# Substitutions in a minibinder designed against RecX

The target is regulatory protein RecX from a Gammaproteobacteria bacterium.

Target sequence: MNVTVATEDGGADDGQAAFGAAVRLLALREHTRLELQRKLVARGWRNPTLNATLDRLEGEGLLSDYRFAGLLLAQRVRRGYGPLKVRAELAQRGVDAQVVERIFDESDVDWPVCLRDTAARRFGADEGAIDHRERVRRGRQLTQRGFPVSLVRAYLDALARA

Starting minibinder sequence: SSEEEEEARLRKEWRELIAELKGFNAEELRDIFKIYRKLTKGVDDLSSREALEPLQKAVKILKLFKPFGFNVDDLEKLEDDDD

This is the structural model for those sequences.
């Protein structure tokens, strides 16, 4: 990786180079502001160019933590992950707690349904009683996918009542 | 109601986007949709509300890269694994 691209004292050319590098990264996938900041720092850009570039990208709609969070939630639901996993990933990528809460508040995801669909894909659509070992195994796997214990317990209890 | 106002705004934005898309040639449209698929991680059942902003962004990116001679196919070869 060539640091000289990022640390030159070029003024306006430095800002245009930073913007171009950032747009290339954003064309590969959505990023959070924190992720993109880290990548630009790794390539040698510093303030004030760094913040000016990020602010411009946000102002032009090319960078949005809100949009990123909404897309991540949709993608993780389709992959059979629970809400705790999504929250942890958004926090790790630097999405503010207020944005995370807004996305979940605006979401119409039915988490019990998401859990049951995930369980059917992973364990089969069996409706019969399961033994204690299988109950423990399913509980651990669903919890590892980020479903809250209360939802996992409700699912397992519903299987016992069948 | 505010729900009707939001739906009217969504329809207006889609009309504007569709009109803008009609101004691109087939190669440019191919490139826009390649960027779009990257931005949405290939999810193909997004609602119209969910799809609007990523597609608007794909168009903006294409327009920003055209003066620089950027090739979208080269972008697909440069995979960034920071999911």
């Amino acid at each position: 990786m060539n640091v000289t691209v990022a640390t030159e004292d070029g003024g306006a050319d430095d800002g245009q180079a930073a913007f171009g590098a950032a747009v290339r990264l954003l064309a590969l996938r959505e990023h959070t502001r924190l992720e993109l900041q880290r990548k630009l720092v790794a390539r040698g850009w510093r303030n004030p160019t760094l913040n000016a570039t990020l602010d411009r990208l946000e102002g032009e709609g090319l960078l949005s933590d809100y949009r990123f969070a909404g897309l991540l939630l949709a993608q993780r639901v389709r992959r059979g992950y629970g809400p705790l996993k999504v929250r942890a990933e958004l926090a790790q990528r630097g999405v503010d707690a207020q944005v995370v809460e807004r996305i979940f508040d605006e979401s119409d995801v039915d988490w019990p349904v998401c859990l049951r669909d995930t369980a059917a894909r992973r364990f089969g659509a069996d409706e019969g009683a399961i033994d204690h070992r299988e109950r423990v195994r399913r509980g651990r796997q669903l919890t590892q996918r980020g479903f809250p214990v209360s939802l996992v317990r409700a699912y397992l209890d519903a299987l016992a009542r069948a | 109601s505010s729900e009707e106002e939001e739906e009217a705004r969504l329809r207006k934005e889609w009309r504007e986007l569709i009109a803008e898309l009609k101004g691109f040639n087939a190669e440019e449209l191919r490139d826009i949709f390649k960027i779009y698929r990257k931005l949405t991680k290939g999810v193909d059942d997004l609602s119209s509300r969910e799809a609007l902003e990523p597609l608007q962004k794909a168009v903006k990116i294409l327009k920003l890269f055209k003066p620089f001679g950027f090739n979208v196919d080269d972008l697909e070869k440069l995979e960034d694994d920071d999911d």

All structures and effects described here come from computational prediction, and real binding may differ.

## E53F

E53F is predicted to bind worse than the starting design, which serves as the first reference. The substitution replaces an acidic side chain on the binder's third helix with an aromatic ring, removing a charge and adding hydrophobic bulk. Neither sequence can be placed on the target with confidence, so the difference cannot be traced to any contact. The binder keeps E53.

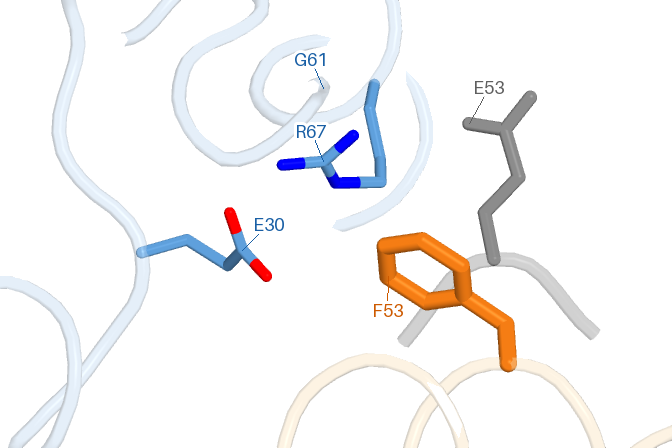
Close-up of E53F near target E30, G61 and R67, with the old side chain in gray, the new one in orange and target residues in blue. Here and below, any dashes link polar atoms that lie close in one sampled model; a bond that most other predictions lack is treated as absent in the text.

## V43E + P54E

Together, V43E and P54E are predicted to destabilize the complex. Both add negative charge to the binder, one in the loop before the third helix and the other within that helix. The variant, like the reference, has no reliable binding mode, and the effects of the two substitutions cannot be separated. Neither is retained.

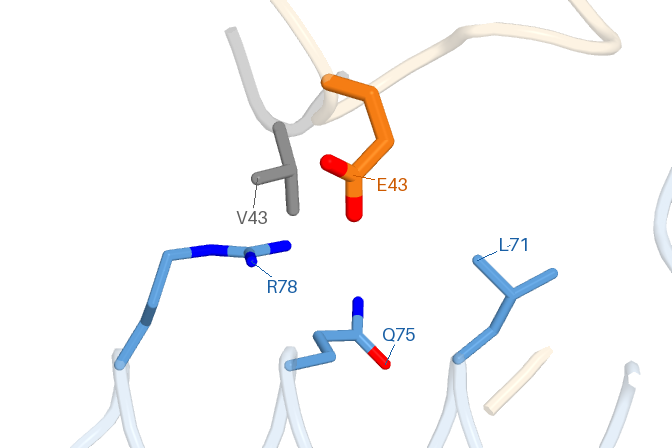
Close-up of V43E with target L71, Q75 and R78.

## K60N

The substitution K60N is predicted to be damaging. It exchanges a long, positively charged side chain on the binder's third helix for a short, neutral amide, which generally favors helices less. The binder's placement remains uncertain, so there are no contacts to explain the result. The starting design remains the reference.

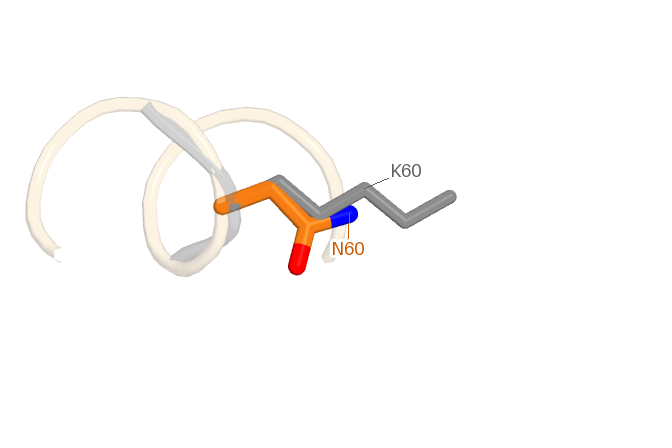
Close-up of K60N, with the earlier binder superimposed on the variant's pose and no target residue near enough to show.

## I61T

With I61T, the binder is predicted to bind worse. Threonine keeps the branched shape of isoleucine at this third-helix position but is smaller and carries a hydroxyl group. The loss of hydrophobic surface may matter, although neither design docks convincingly enough to support a structural explanation. The substitution is discarded.

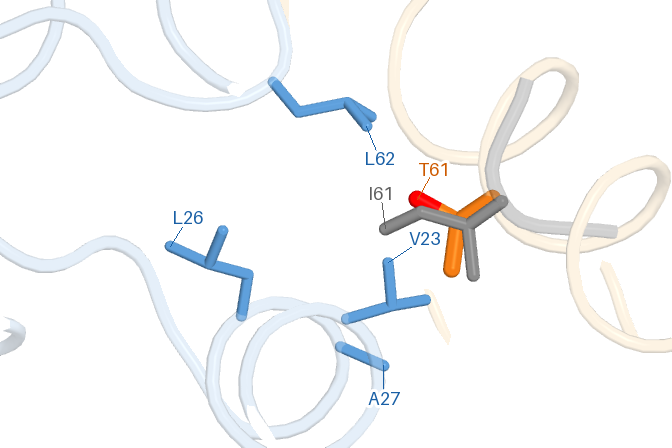
Close-up of I61T with target V23, L26, A27 and L62.

## F70W + E76D

The pair F70W + E76D is predicted to stabilize the complex, and the binder now adopts a well-defined pose. Its W70, in the loop after the third helix, lies against G20, V23 and R24 on a target helix. Glycine has no side chain and leaves room for a broad ring, while valine and the aliphatic part of arginine offer nonpolar surface to either side.

Binder D76, on the fourth helix, makes no consistent contact with the target. Tryptophan is therefore the more obvious explanation, but no variant tests it alone. Both substitutions are carried forward in the new reference.

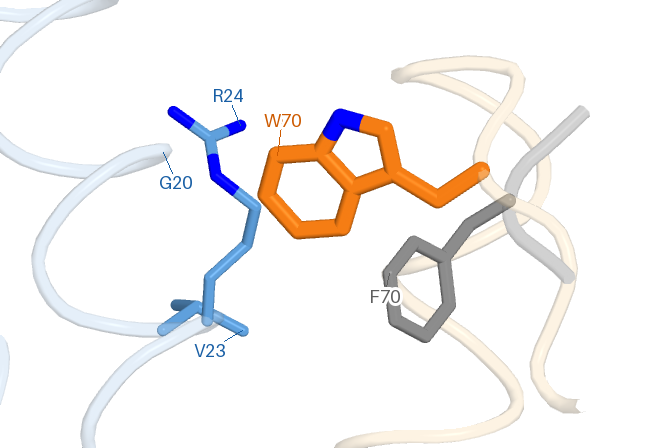
Close-up of F70W with target G20, V23 and R24.

## S47L + K57Y

Combining S47L with K57Y is predicted to be severely damaging. In the reference, binder S47 sits in a loop and only grazes target R78. Binder K57, on the third helix, is much more involved: it packs against target L26, E30 and L62, forms a salt bridge with E30 and donates a hydrogen bond to the backbone of L62. These interactions may offset its proximity to the like charge of target R67.

Tyrosine has neither the charge nor the flexibility of lysine, and the variant no longer has a dependable pose. The loss of K57 is a plausible cause, though a contribution from S47L cannot be excluded. The reference is unchanged.

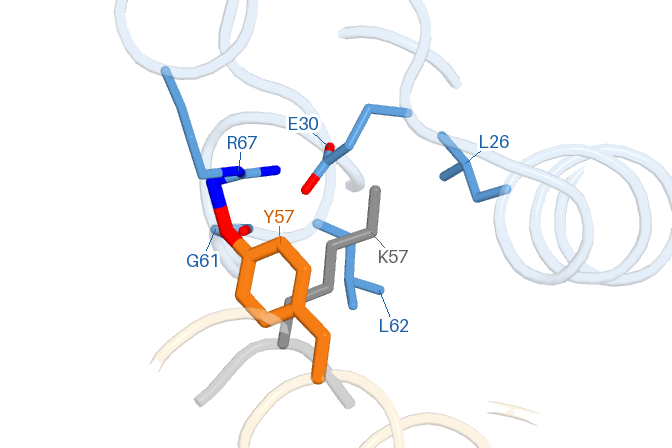
Close-up of K57Y with target L26, E30, G61, L62 and R67.

## I61K

I61K is predicted to bind far worse. Binder I61 rests on target A27 in the reference, within a nonpolar stretch of helix that also includes V23 and L26. Lysine brings a charged group to this surface, and the binder can no longer be positioned with confidence. The likely reason is that a polar group is poorly accommodated here, which would also fit the earlier result with threonine. Isoleucine stays.

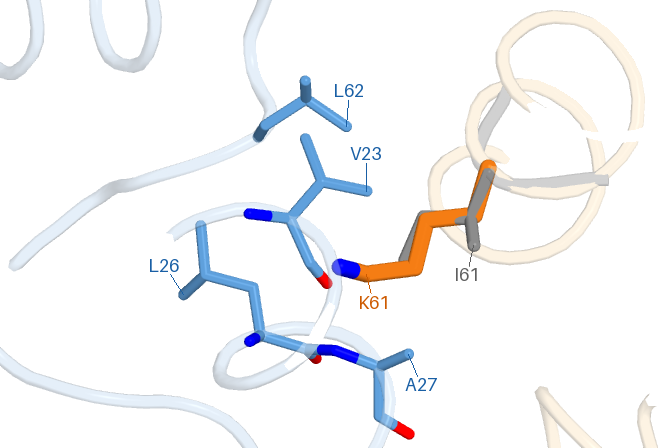
Close-up of I61K with target V23, L26, A27 and L62, the variant superimposed on the reference pose.

## K38S + I61R

A large destabilization of the complex is predicted for K38S + I61R. In the reference, K38 on the binder's second helix packs against target L28, a contact that serine is probably too short to keep. Arginine at binder position 61 again places a long, charged side chain where isoleucine meets target A27.

The variant has no reliable pose. Given the result with I61K, arginine could be sufficient to explain this, and the separate effect of K38S remains unknown. Both substitutions are dropped.

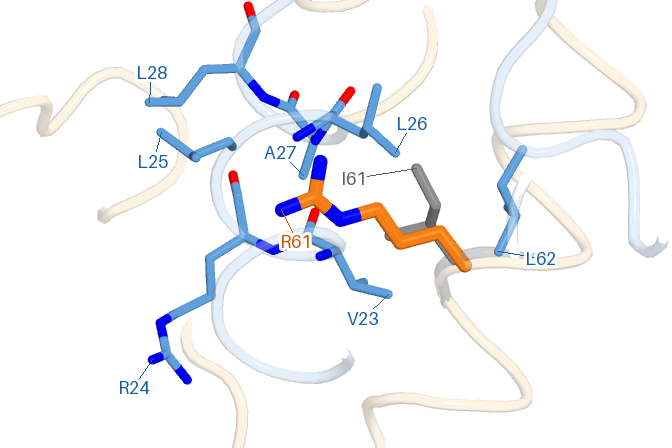
Close-up of I61R with target residues including V23, L26, A27 and L62, the variant superimposed on the reference pose.

## P54T + I61M

The variant P54T + I61M is predicted to bind worse than the reference. Binder P54 makes only a marginal contact with target R67, and T54 has no lasting partner on the target. Binder M61 keeps the contact with target A27 and extends to V23 and L26, consistent with a site that accepts nonpolar side chains.

Elsewhere, however, binder K41 leaves target R29, and binder D45 loses both its packing and its salt bridge with target R78. Wider contact at one position may thus come at a cost to the fit of the whole binder, although either substitution could be responsible. The pair is not retained.

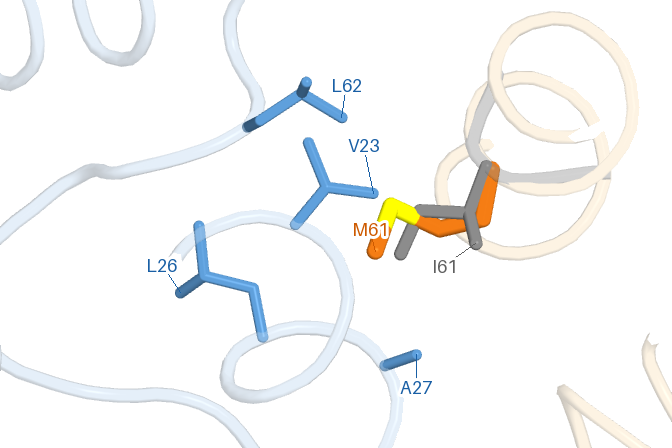
Close-up of I61M with target V23, L26, A27 and L62.

## K60E + F68W

K60E + F68W is predicted to destabilize the complex strongly. Both positions lie on the binder's third helix. In the reference, binder K60 packs against target L62 and hydrogen-bonds to the backbone of target E60, while binder F68 covers target Q16, F19 and G20.

A glutamate side chain cannot donate that hydrogen bond and would put negative charge near an acidic target residue. Tryptophan, for its part, may be too large for the space that phenylalanine fills. The pose becomes uncertain, and either change or both could account for it. The binder keeps K60 and F68.

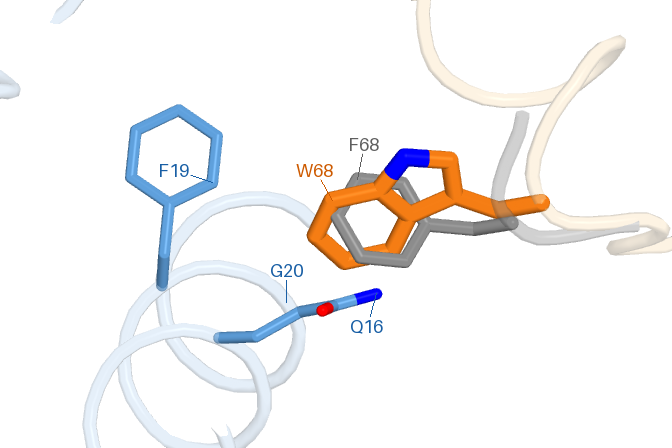
Close-up of F68W with target Q16, F19 and G20.

## E53Q

E53Q is predicted to be tolerated, with essentially no change in binding. Binder E53 packs against target R67, and the similarly sized but neutral Q53 does the same. This suggests that the negative charge contributes little in this reference. With no gain, the substitution is not carried forward.

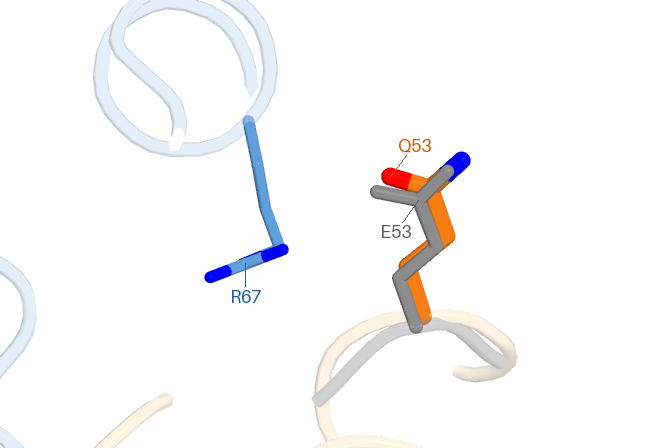
Close-up of E53Q with target R67.

## E53D + P54M

Predicted binding is about the same with E53D + P54M. The shorter D53 of the binder still packs against target R67, while M54 trades proline's slight contact with R67 for packing on target E30.

Other contacts rearrange. The backbone of binder G42 gains a hydrogen bond to target R79, binder E50 meets target L71, and binder K57 hydrogen-bonds to the backbone of target L26. In exchange, binder K41 loses target R29, and binder D45 loses its packing and backbone hydrogen bond with target R78. Gains and losses appear to balance, and the reference stands.

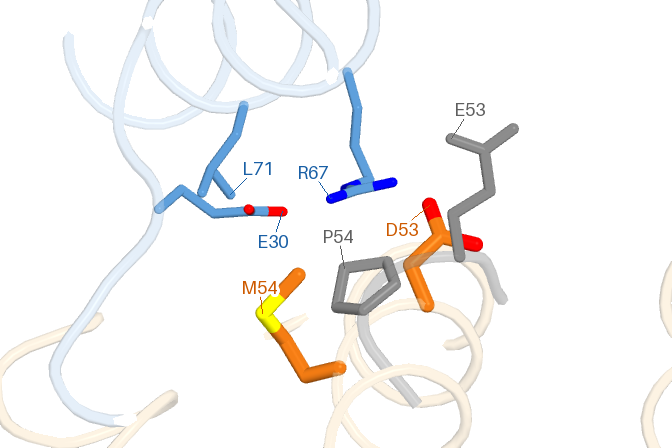
Close-up of E53D + P54M with target E30, R67 and L71.

## E50Q

The single substitution E50Q is predicted to be advantageous. Binder E50, on the third helix, forms a salt bridge with target R78 in the reference, whereas Q50 only brushes target G70 and A74. Binder V43 now packs against target Q75, and binder P54 settles onto target R67. Meanwhile, binder D45 loses its packing and backbone hydrogen bond with target R78, and binder E53 no longer packs on target R67.

These contacts do not clearly explain the improvement. One possibility is that a neutral amide sits more easily beside the small, uncharged target residues and lets the nearby loop settle differently. A salt bridge is evidently not always worth preserving, and this variant becomes the reference.

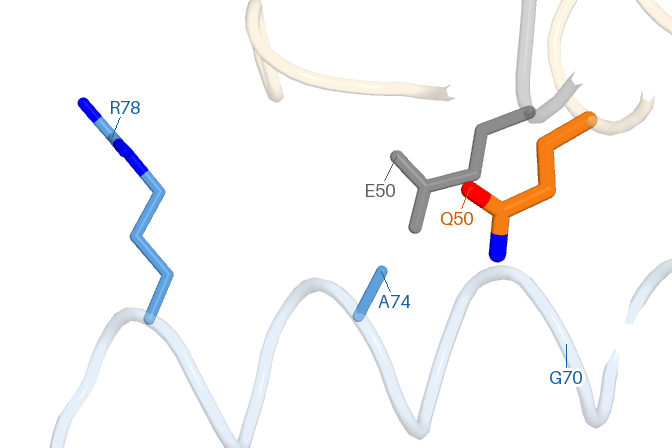
Close-up of E50Q with target G70, A74 and R78.

## L64Y + L78M

With L64Y + L78M, the binder is predicted to bind better. Binder L64, on the third helix, packs against target F19 and V23, and the larger Y64 keeps both while reaching target G20. In the binder's C-terminal loop, M78 preserves the contact that leucine makes with target L28.

Binder F65 also gains target V23, although binder K41 loses target R29, binder W70 loses target R24, and binder D82 approaches the like charge of target E35. Fuller aromatic coverage of the target helix may outweigh these costs, but the two substitutions are not tested separately. Both enter the reference.

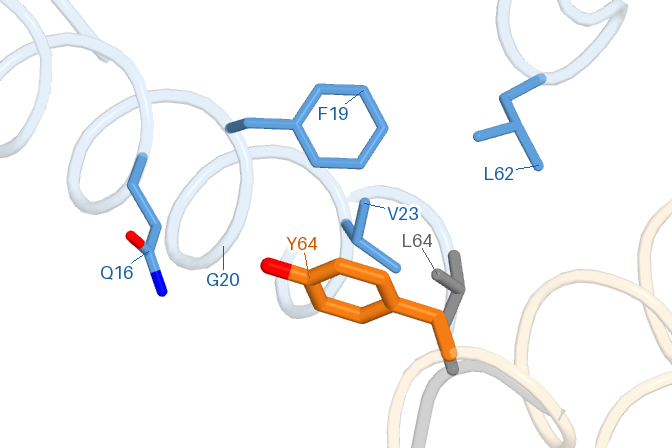
Close-up of L64Y with target Q16, F19, G20, V23 and L62.

## P67E

P67E is predicted to stabilize the complex. Neither proline nor glutamate at this position on the binder's third helix contacts the target consistently, so the effect is probably indirect. Proline lacks a backbone amide hydrogen and tends to distort helices, and replacing it may let the neighboring aromatic residues seat better.

In keeping with this, binder Y64 moves off target G20, packs against target L62 and forms a hydrogen bond with target E60. Binder F65 shifts from target R24 to A27, and binder D82 is no longer close to target E35. The substitution is retained.

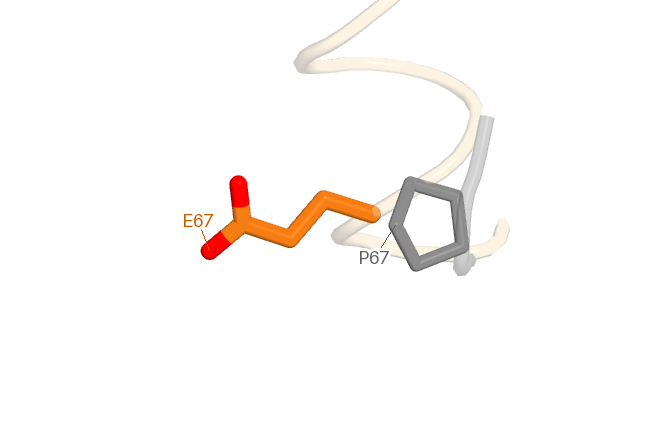
Close-up of P67E, with no target residue near enough to show.

## The final design

The best design overall carries E50Q + L64Y + P67E + F70W + E76D + L78M. It is predicted to bind far better than the starting design and has a confidently modelled interface.

Final minibinder sequence: SSEEEEEARLRKEWRELIAELKGFNAEELRDIFKIYRKLTKGVDDLSSRQALEPLQKAVKILKYFKEFGWNVDDLDKMEDDDD

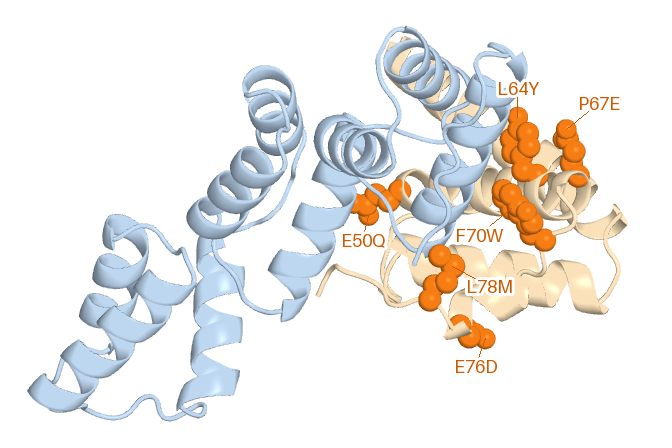
The final complex, with the target in pale blue, the binder in pale orange and side chains that differ from the start as orange spheres.

## What the target favors

The predictions favor hydrophobic coverage of the target helix from F19 to L28. Binder Y64 and F68 meet target F19, W70 lies on target G20 and R24, and F65 covers target V23 and A27. Binder I61, L75 and M78 continue this surface over target A27 and L28. Aromatic residues suit positions 64, 65, 68 and 70, while position 61 fares best with isoleucine among the residues tried.

Beside this patch, the models favor hydrogen-bond donors. Binder K57 pairs with target E30 and the backbone of L62, while binder K60 and Y64 engage target E60. Acidic residues face the basic surroundings: binder E53 pairs with target R67, and the D80 to D82 tail with target R29, K39 and R93, although the tail is not tested by substitution. Binder V43 and L46 add nonpolar packing on the target helix bearing L71, Q75 and R78.

The predictions argue against polar or charged side chains at binder position 61 and, less directly, against replacing K57 or K60 or enlarging F68. They prefer neutral glutamine to glutamate at binder position 50, even at the cost of a salt bridge, and glutamate to proline at position 67, where helix geometry seems to matter more than contact with the target.